# Minibinder design against a bacterial DUF2795 domain-containing protein

Target sequence: MASQQSGGSNSMFIDMQKALKGIDYPADKQTLLDTARSNGASEEIMNALDALPDQQYESPAAVSKAVGQEE

Starting binder sequence: SLLLIYRAYLRKRRKLRRLLKKVTDSTIRAKAKEAIMVVNIMLNDIKEKAANGTATDDDYDVMDNIYKWADKTYKRLRRAAA

Co-folded model of the target and the binder:
């Protein structure tokens, strides 16, 4: 599915943001998980979010960076 | 329409770029660059979906959510730079 890593994961970014629609930043890990679950996120998206450190995420970019780093 | 949304994103990017040119604070500059990166991702996505006719309601929801975040971010950074 994804063909490139950092910077090149635009489709993953968009899919993640679909899963997080309606979210307000900043958001913690639990809020990311709860929002994604309620939006029916794929197993891939849920697994990526579950792997995140438990901290405040200030922006869509911060979430995307953390997902790419916590593989 | 996707053209109107695309143009709104272009205007937001222009505002962020202007802010980046005026500001020397490294934290504000880093946040402006982050916002520009996100806006560029959205511009490419909107252009692709406009060309293919493939935008869904979920795509429009993302476009709205990210635009609002970028707008809030721009305004916050502008105030911090004042």
């Amino acid at each position: 599915m994804a063909s490139q890593q950092s910077g090149g994961s635009n489709s993953m970014f968009i899919d993640m943001q679909k899963a997080l629609k309606g979210i307000d930043y900043p958001a913690d890990k639990q809020t990311l998980l709860d929002t994604a679950r309620s939006n029916g996120a794929s197993e891939e998206i849920m697994n990526a979010l579950d792997a995140l450190p438990d901290q405040q995420y200030e922006s869509p970019a911060a979430v995307s960076k953390a997902v790419g780093q916590e593989e | 329409s996707l053209l109107l949304i695309y143009r709104a994103y272009l205007r937001k990017r222009r505002k962020l770029r202007r802010l980046l040119k005026k500001v020397t604070d490294s934290t504000i500059r880093a946040k402006a660059k982050e916002a520009i990166m996100v806006v560029n991702i959205m511009l490419n996505d909107i252009k692709e979906k406009a060309a293919n006719g493939t935008a869904t309601d979920d795509d429009y929801d993302v476009m709205d959510n990210i635009y609002k975040w970028a707008d809030k971010t721009y305004k916050r950074l502008r105030r911090a730079a004042a």

All structures and changes in binding described here are computational predictions, not laboratory measurements.

Design 1. Mutating binder aspartate 61 to tyrosine leaves computed binding about the same. Asp61, on helix 3, forms a salt bridge with target Lys21, whereas the tyrosine packs against that lysine and hydrogen bonds to the backbone of target Gly22. Elsewhere, binder Trp69 gains contact with target Ala61, and binder Glu34 loses its hydrogen bond to target Ser59. The gains and losses appear to cancel, and the starting binder remains the parent sequence.

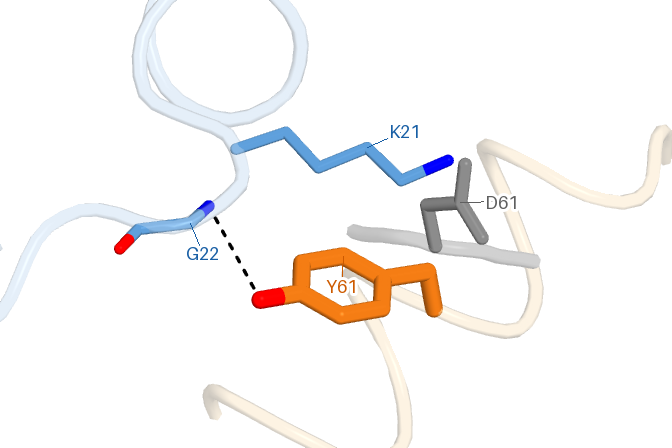
Binder aspartate 61 to tyrosine beside target Lys21 and Gly22, with the old side chain in gray, the new one in orange and target residues in blue. In every panel, a dashed line is a polar contact in that particular model; the text goes by what most predictions agree on, which may be fewer bonds.

Design 2. Changing binder aspartate 58 to glutamate sends computed binding sharply down. Asp58, on helix 3, rests against target Lys18 and pairs with the charge of target Lys21. The variant has no reliably predicted binding mode. Since glutamate keeps the charge and adds only a methylene, the site may depend on the shorter reach of aspartate, which is retained.

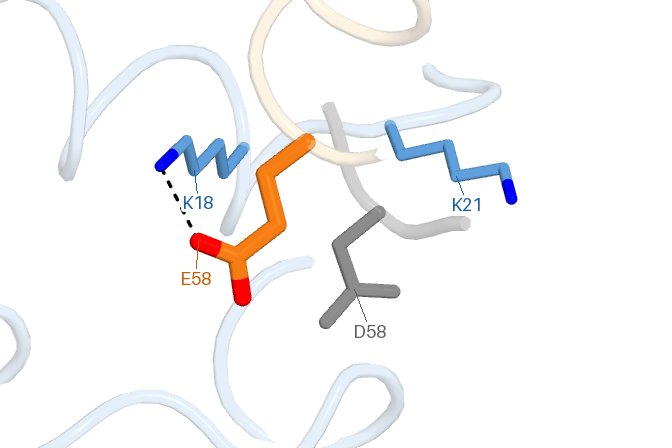
Binder aspartate 58 to glutamate, with target Lys18 and Lys21.

Design 3. With binder glutamate 34 to tyrosine and valine 62 to glutamate, the design underperforms badly in silico. In the parent sequence, Glu34 on helix 2 hydrogen bonds to target Ser59 and touches target Ala61, while Val62 on helix 3 lies against target Gln17 and Lys18. The variant cannot be placed on the target with confidence. Burying a charge in place of valine could be costly, but the tyrosine may also contribute, and both mutations are dropped.

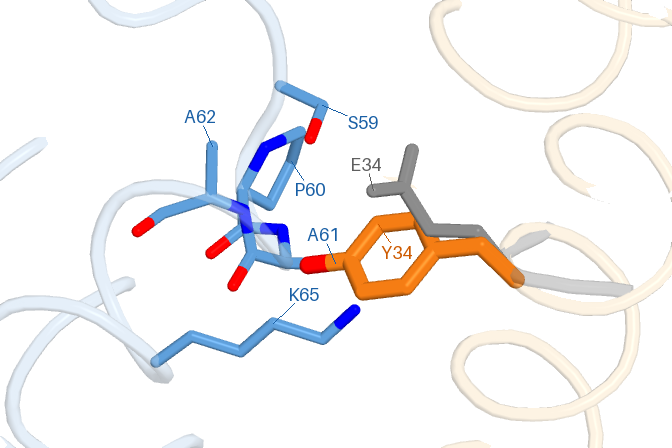
Binder glutamate 34 to tyrosine, overlaid on the earlier design's pose, with target Ser59, Pro60, Ala61, Ala62 and Lys65.

Design 4. The binder mutation asparagine 65 to phenylalanine is computed to be favorable. Asn65, on helix 3, only grazes target Gly22 and Ile23, while the phenylalanine reaches target Tyr25 and Pro60. Aromatic rings pack well against tyrosine and proline, and this added nonpolar contact probably outweighs the loss of the hydrogen bond from binder Glu34 to target Ser59. This design becomes the parent sequence.

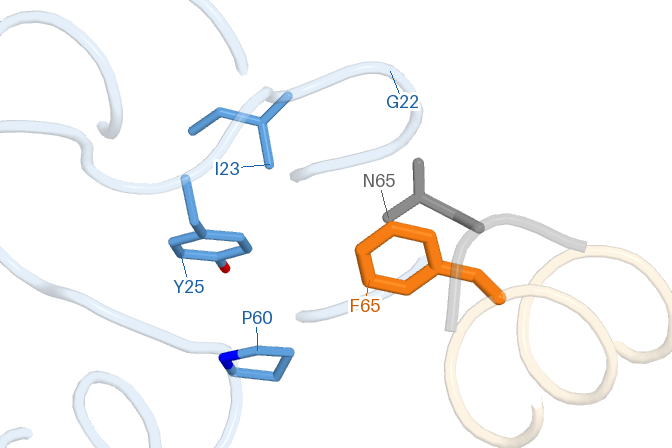
Binder asparagine 65 to phenylalanine, with target Gly22, Ile23, Tyr25 and Pro60.

Design 5. Combining valine 38 to isoleucine, methionine 42 to isoleucine and asparagine 44 to glutamine, all on binder helix 2, is predicted to be very harmful. Val38 normally sits against target Phe13 and Ala61, Met42 meets target Ile14, and Asn44 has no consistent partner. No dependable complex emerges for the variant. Isoleucine is larger than valine and less flexible than methionine, so either could disturb a close fit, but the effects cannot be separated. None is kept.

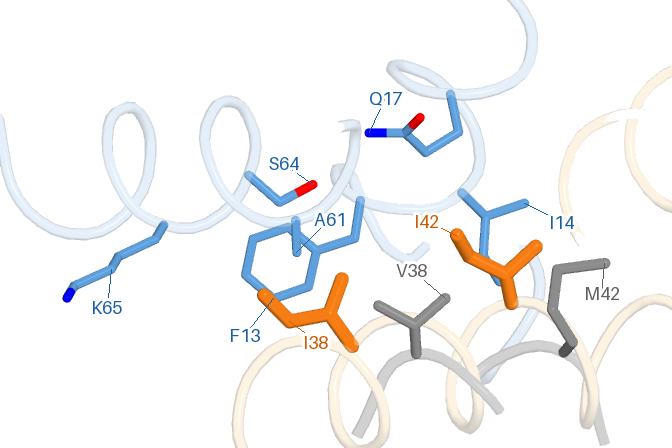
Binder valine 38 to isoleucine and methionine 42 to isoleucine, with target Phe13, Ile14, Gln17, Ala61, Ser64 and Lys65.

Design 6. Computed binding goes down when binder valine 38 is mutated to tyrosine. The tyrosine keeps valine's contacts with target Phe13 and Ala61, extends to target Ser64, and hydrogen bonds to the Ala61 backbone. These extra contacts do not account for the decline, although the ring may be too bulky for a site that valine already fills. Val38 stays.

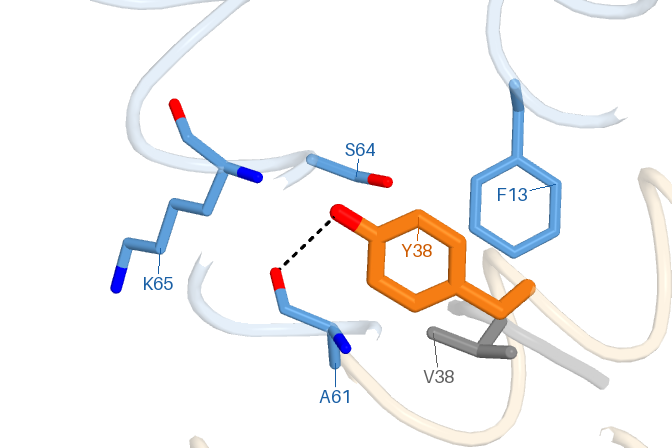
Binder valine 38 to tyrosine, with target Phe13, Ala61, Ser64 and Lys65.

Design 7. A binder carrying lysine 49 to arginine, aspartate 59 to tryptophan and isoleucine 66 to threonine underperforms in silico. Lys49, on helix 2, lies near the like charge of target Lys18, while the arginine has no stable contact. On helix 3, Trp59 gives up the salt bridge to Lys18, and Thr66 merely brushes target Gln17, where isoleucine packs against target Phe13, Gln17 and Pro60. Binder Phe65 picks up target Lys21. The lost charge pair and the lost packing are both plausible causes, and the parent sequence is unchanged.

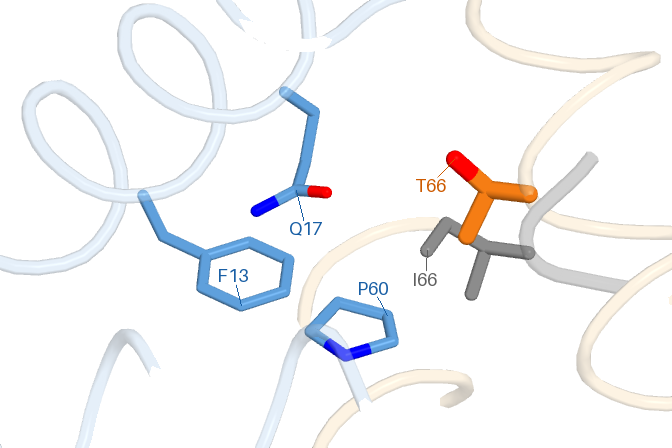
Binder isoleucine 66 to threonine, with target Phe13, Gln17 and Pro60.

Design 8. Binder lysine 49 to alanine, on its own, is computed to be unfavorable. The alanine makes no lasting contact and removes a positive charge from the vicinity of target Lys18, which would ordinarily relieve repulsion. The contacts therefore leave this result unexplained, and Lys49 is retained.

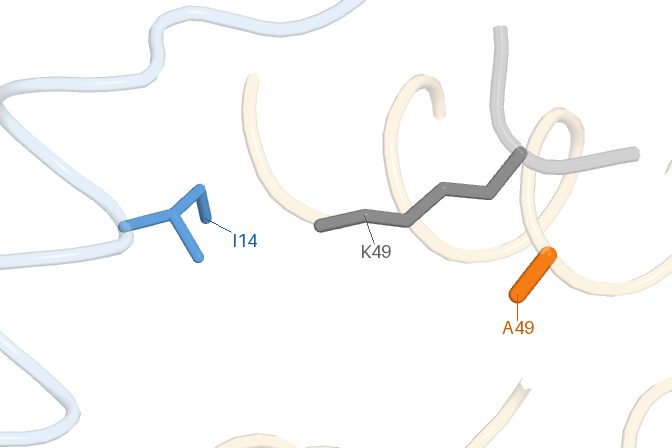
Binder lysine 49 to alanine, with target Ile14.

Design 9. Mutating binder aspartate 59 to glycine is predicted to be harmful. The salt bridge to target Lys18 disappears with nothing to replace it, and binder Lys49 is no longer close to that lysine. Glycine also tends to destabilize helices, but tryptophan loses the same bridge in design 7, suggesting that the acid itself matters. Asp59 is kept.

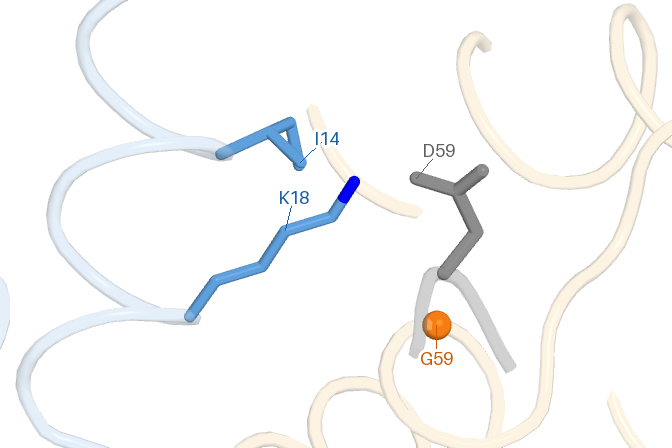
Binder aspartate 59 to glycine, with target Ile14 and Lys18.

Design 10. With binder arginine 17 to lysine and methionine 37 to arginine, computed binding goes up. Position 17, on helix 1, has no regular contact with the target in either form. Met37 on helix 2 has none either, but the longer arginine just reaches target Ala61 and Lys65. Arg37 is thus the likelier contributor, though such light contact explains little and neither mutation is tested alone. Both enter the parent sequence.

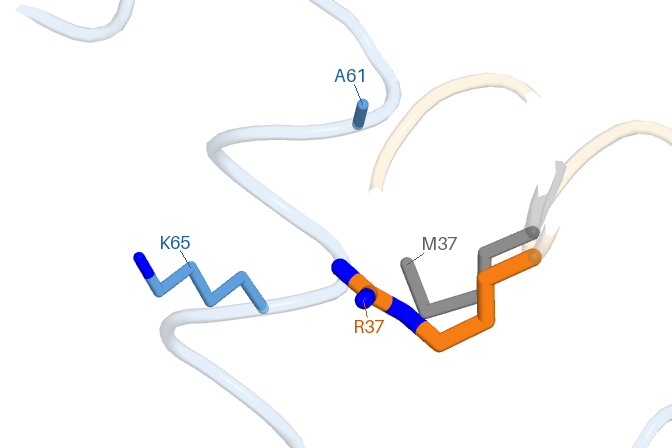
Binder methionine 37 to arginine, with target Ala61 and Lys65.

Design 11. The binder combining aspartate 45 to valine, aspartate 61 to tyrosine and arginine 76 to lysine outperforms the parent sequence in silico. On helix 2, Asp45 touches target Ile14, while valine packs against both Ile14 and target Asn10. Tyr61 again exchanges the salt bridge to target Lys21 for a hydrogen bond to the target Gly22 backbone, staying against the lysine. Position 76, on helix 3, remains out of contact. Target Ile14 also gains binder Val62 as a neighbor and loses binder Met42. Tyr61 alone makes little difference in design 1, so a nonpolar partner for Ile14 is a plausible but unproven source of the gain. All three mutations are carried forward.

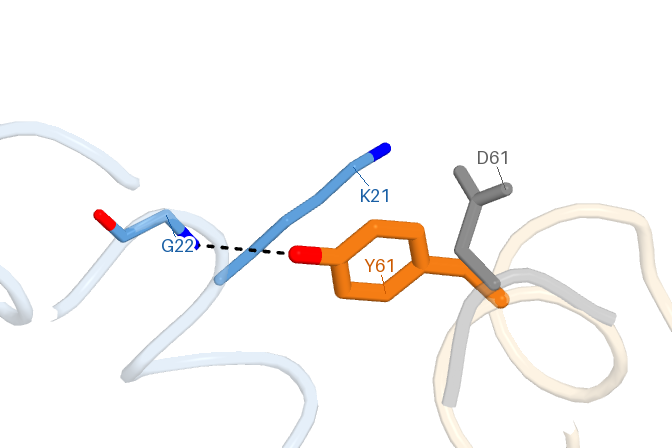
Binder aspartate 61 to tyrosine, with target Lys21 and Gly22.

Design 12. Computed binding falls steeply with binder tryptophan 69 to leucine. Trp69, on helix 3, covers target Ser59, Pro60 and Ala61, and with leucine the prediction no longer settles on a credible complex. Leucine is also hydrophobic, so the broad, flat indole ring is probably what this patch needs. Trp69 remains.

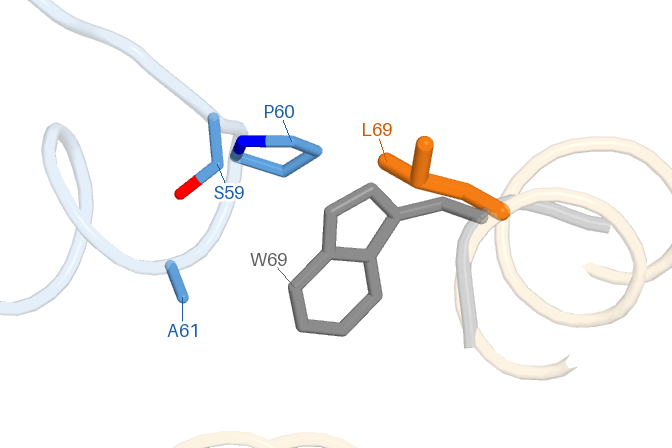
Binder tryptophan 69 to leucine, overlaid on the earlier design's pose, with target Ser59, Pro60 and Ala61.

Design 13. Together, binder valine 38 to tyrosine, lysine 49 to valine and alanine 70 to isoleucine are computed to be unfavorable. Tyr38 adds packing and a hydrogen bond to target Ser64 alongside its contacts with target Phe13 and Ala61. Val49 lacks the lysine's proximity to target Lys18, and position 70 on helix 3 engages the target in neither form. Binder Arg37, which in the current parent sequence hydrogen bonds to Ser64 and the Ala61 backbone, loses these bonds, and binder Val45 loses target Asn10. The tyrosine may be crowding its neighbors, but the other mutations could share the cost. None is adopted.

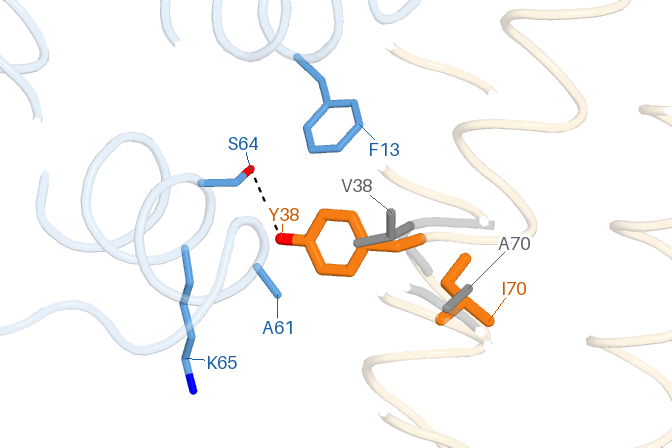
Binder valine 38 to tyrosine and alanine 70 to isoleucine, with target Phe13, Ala61, Ser64 and Lys65.

Design 14. Binder tyrosine 61 to lysine underperforms in silico. The packing against target Lys21 and the hydrogen bond to target Gly22 both vanish, and the new lysine finds no partner. Aspartate and tyrosine each have a way to engage Lys21, whereas another positive charge is probably repelled. Tyr61 stays in the parent sequence.

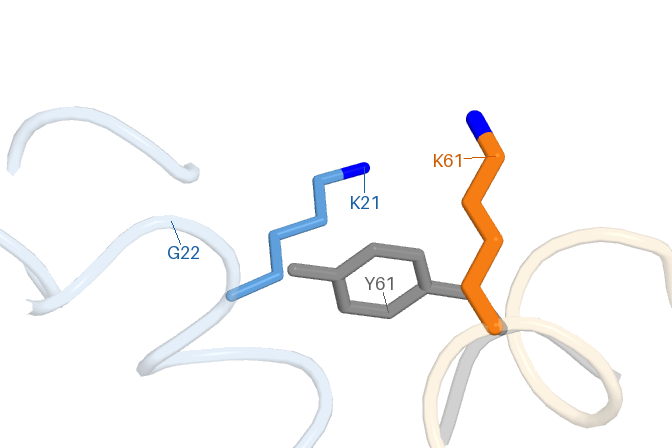
Binder tyrosine 61 to lysine, with target Lys21 and Gly22.

Design 15. Pairing binder valine 38 to tyrosine with alanine 70 to isoleucine lowers computed binding. Tyr38 extends beyond target Phe13 and Ala61 to Ser64, and Ile70 makes no consistent contact. Binder Arg37 again loses its hydrogen bonds, and binder Val45 its contact with target Asn10, this time with Lys49 intact. Given design 6, the tyrosine is the likeliest cause. Both mutations are discarded.

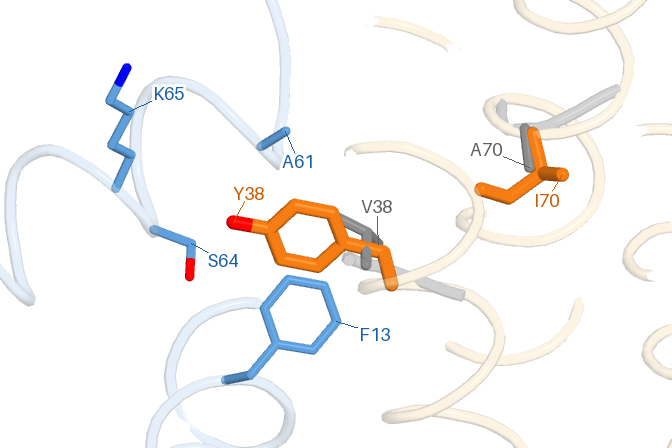
Binder valine 38 to tyrosine and alanine 70 to isoleucine, with target Phe13, Ala61, Ser64 and Lys65.

Design 16. The binder mutations arginine 18 to lysine, arginine 37 to phenylalanine and tyrosine 61 to aspartate are predicted to be harmful in combination. Position 18, on helix 1, stays clear of the target. Phe37 cannot make arginine's hydrogen bonds to target Ala61 and Ser64 and drops out of contact. Asp61 restores the salt bridge to target Lys21 but gives up the bond to target Gly22. Because aspartate and tyrosine perform alike in design 1, losing Arg37 is the more likely explanation, though it is not isolated. The parent sequence is retained.

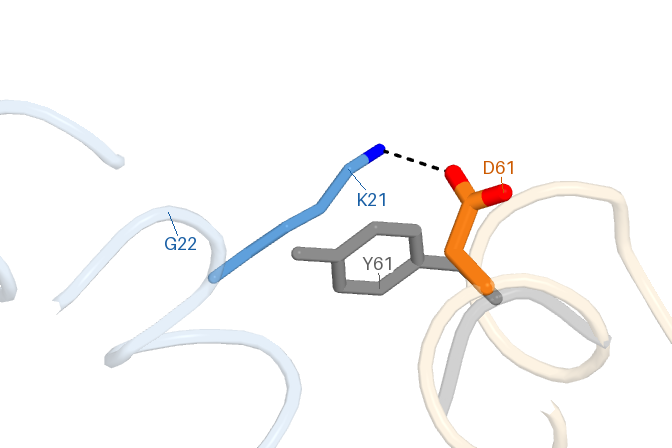
Binder tyrosine 61 to aspartate, with target Lys21 and Gly22.

Design 11 is the best overall, with a confidently modelled interface and computed binding far above that of the starting binder. It carries Lys17, Arg37, Val45, Tyr61, Phe65 and Lys76.

Final binder sequence: SLLLIYRAYLRKRRKLKRLLKKVTDSTIRAKAKEAIRVVNIMLNVIKEKAANGTATDDDYYVMDFIYKWADKTYKKLRRAAA

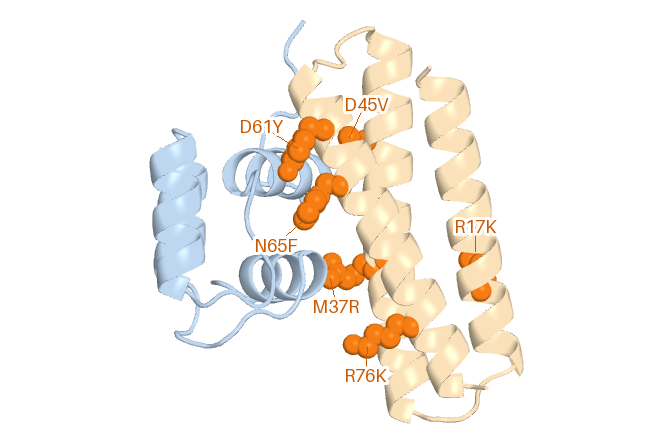
The final complex, with the target in pale blue, the binder in pale orange and side chains that differ from the start as orange spheres.

For this target, the predictions favor a closely fitted nonpolar surface on binder helices 2 and 3. Binder Val38, Ile41, Met42, Val45, Val62 and Ile66 cover the target helix bearing Asn10, Phe13, Ile14 and Gln17, and position 38 does better with valine than with a bulky ring. Large aromatics suit positions 65 and 69, with phenylalanine against target Tyr25 and tryptophan over target Ser59, Pro60 and Ala61.

Around this core, the predictions favor aspartates at binder positions 58 and 59 for target Lys21 and Lys18, tyrosine or aspartate at 61 and, less certainly, arginine at 37 to hydrogen bond with target Ala61 and Ser64. They argue against lengthening Asp58, removing the acid at 59, putting lysine at 61, shrinking Trp69, or trimming Lys49 merely because it lies near a like charge. Polar replacements at 62 and 66 also look risky, although these appear only alongside other mutations.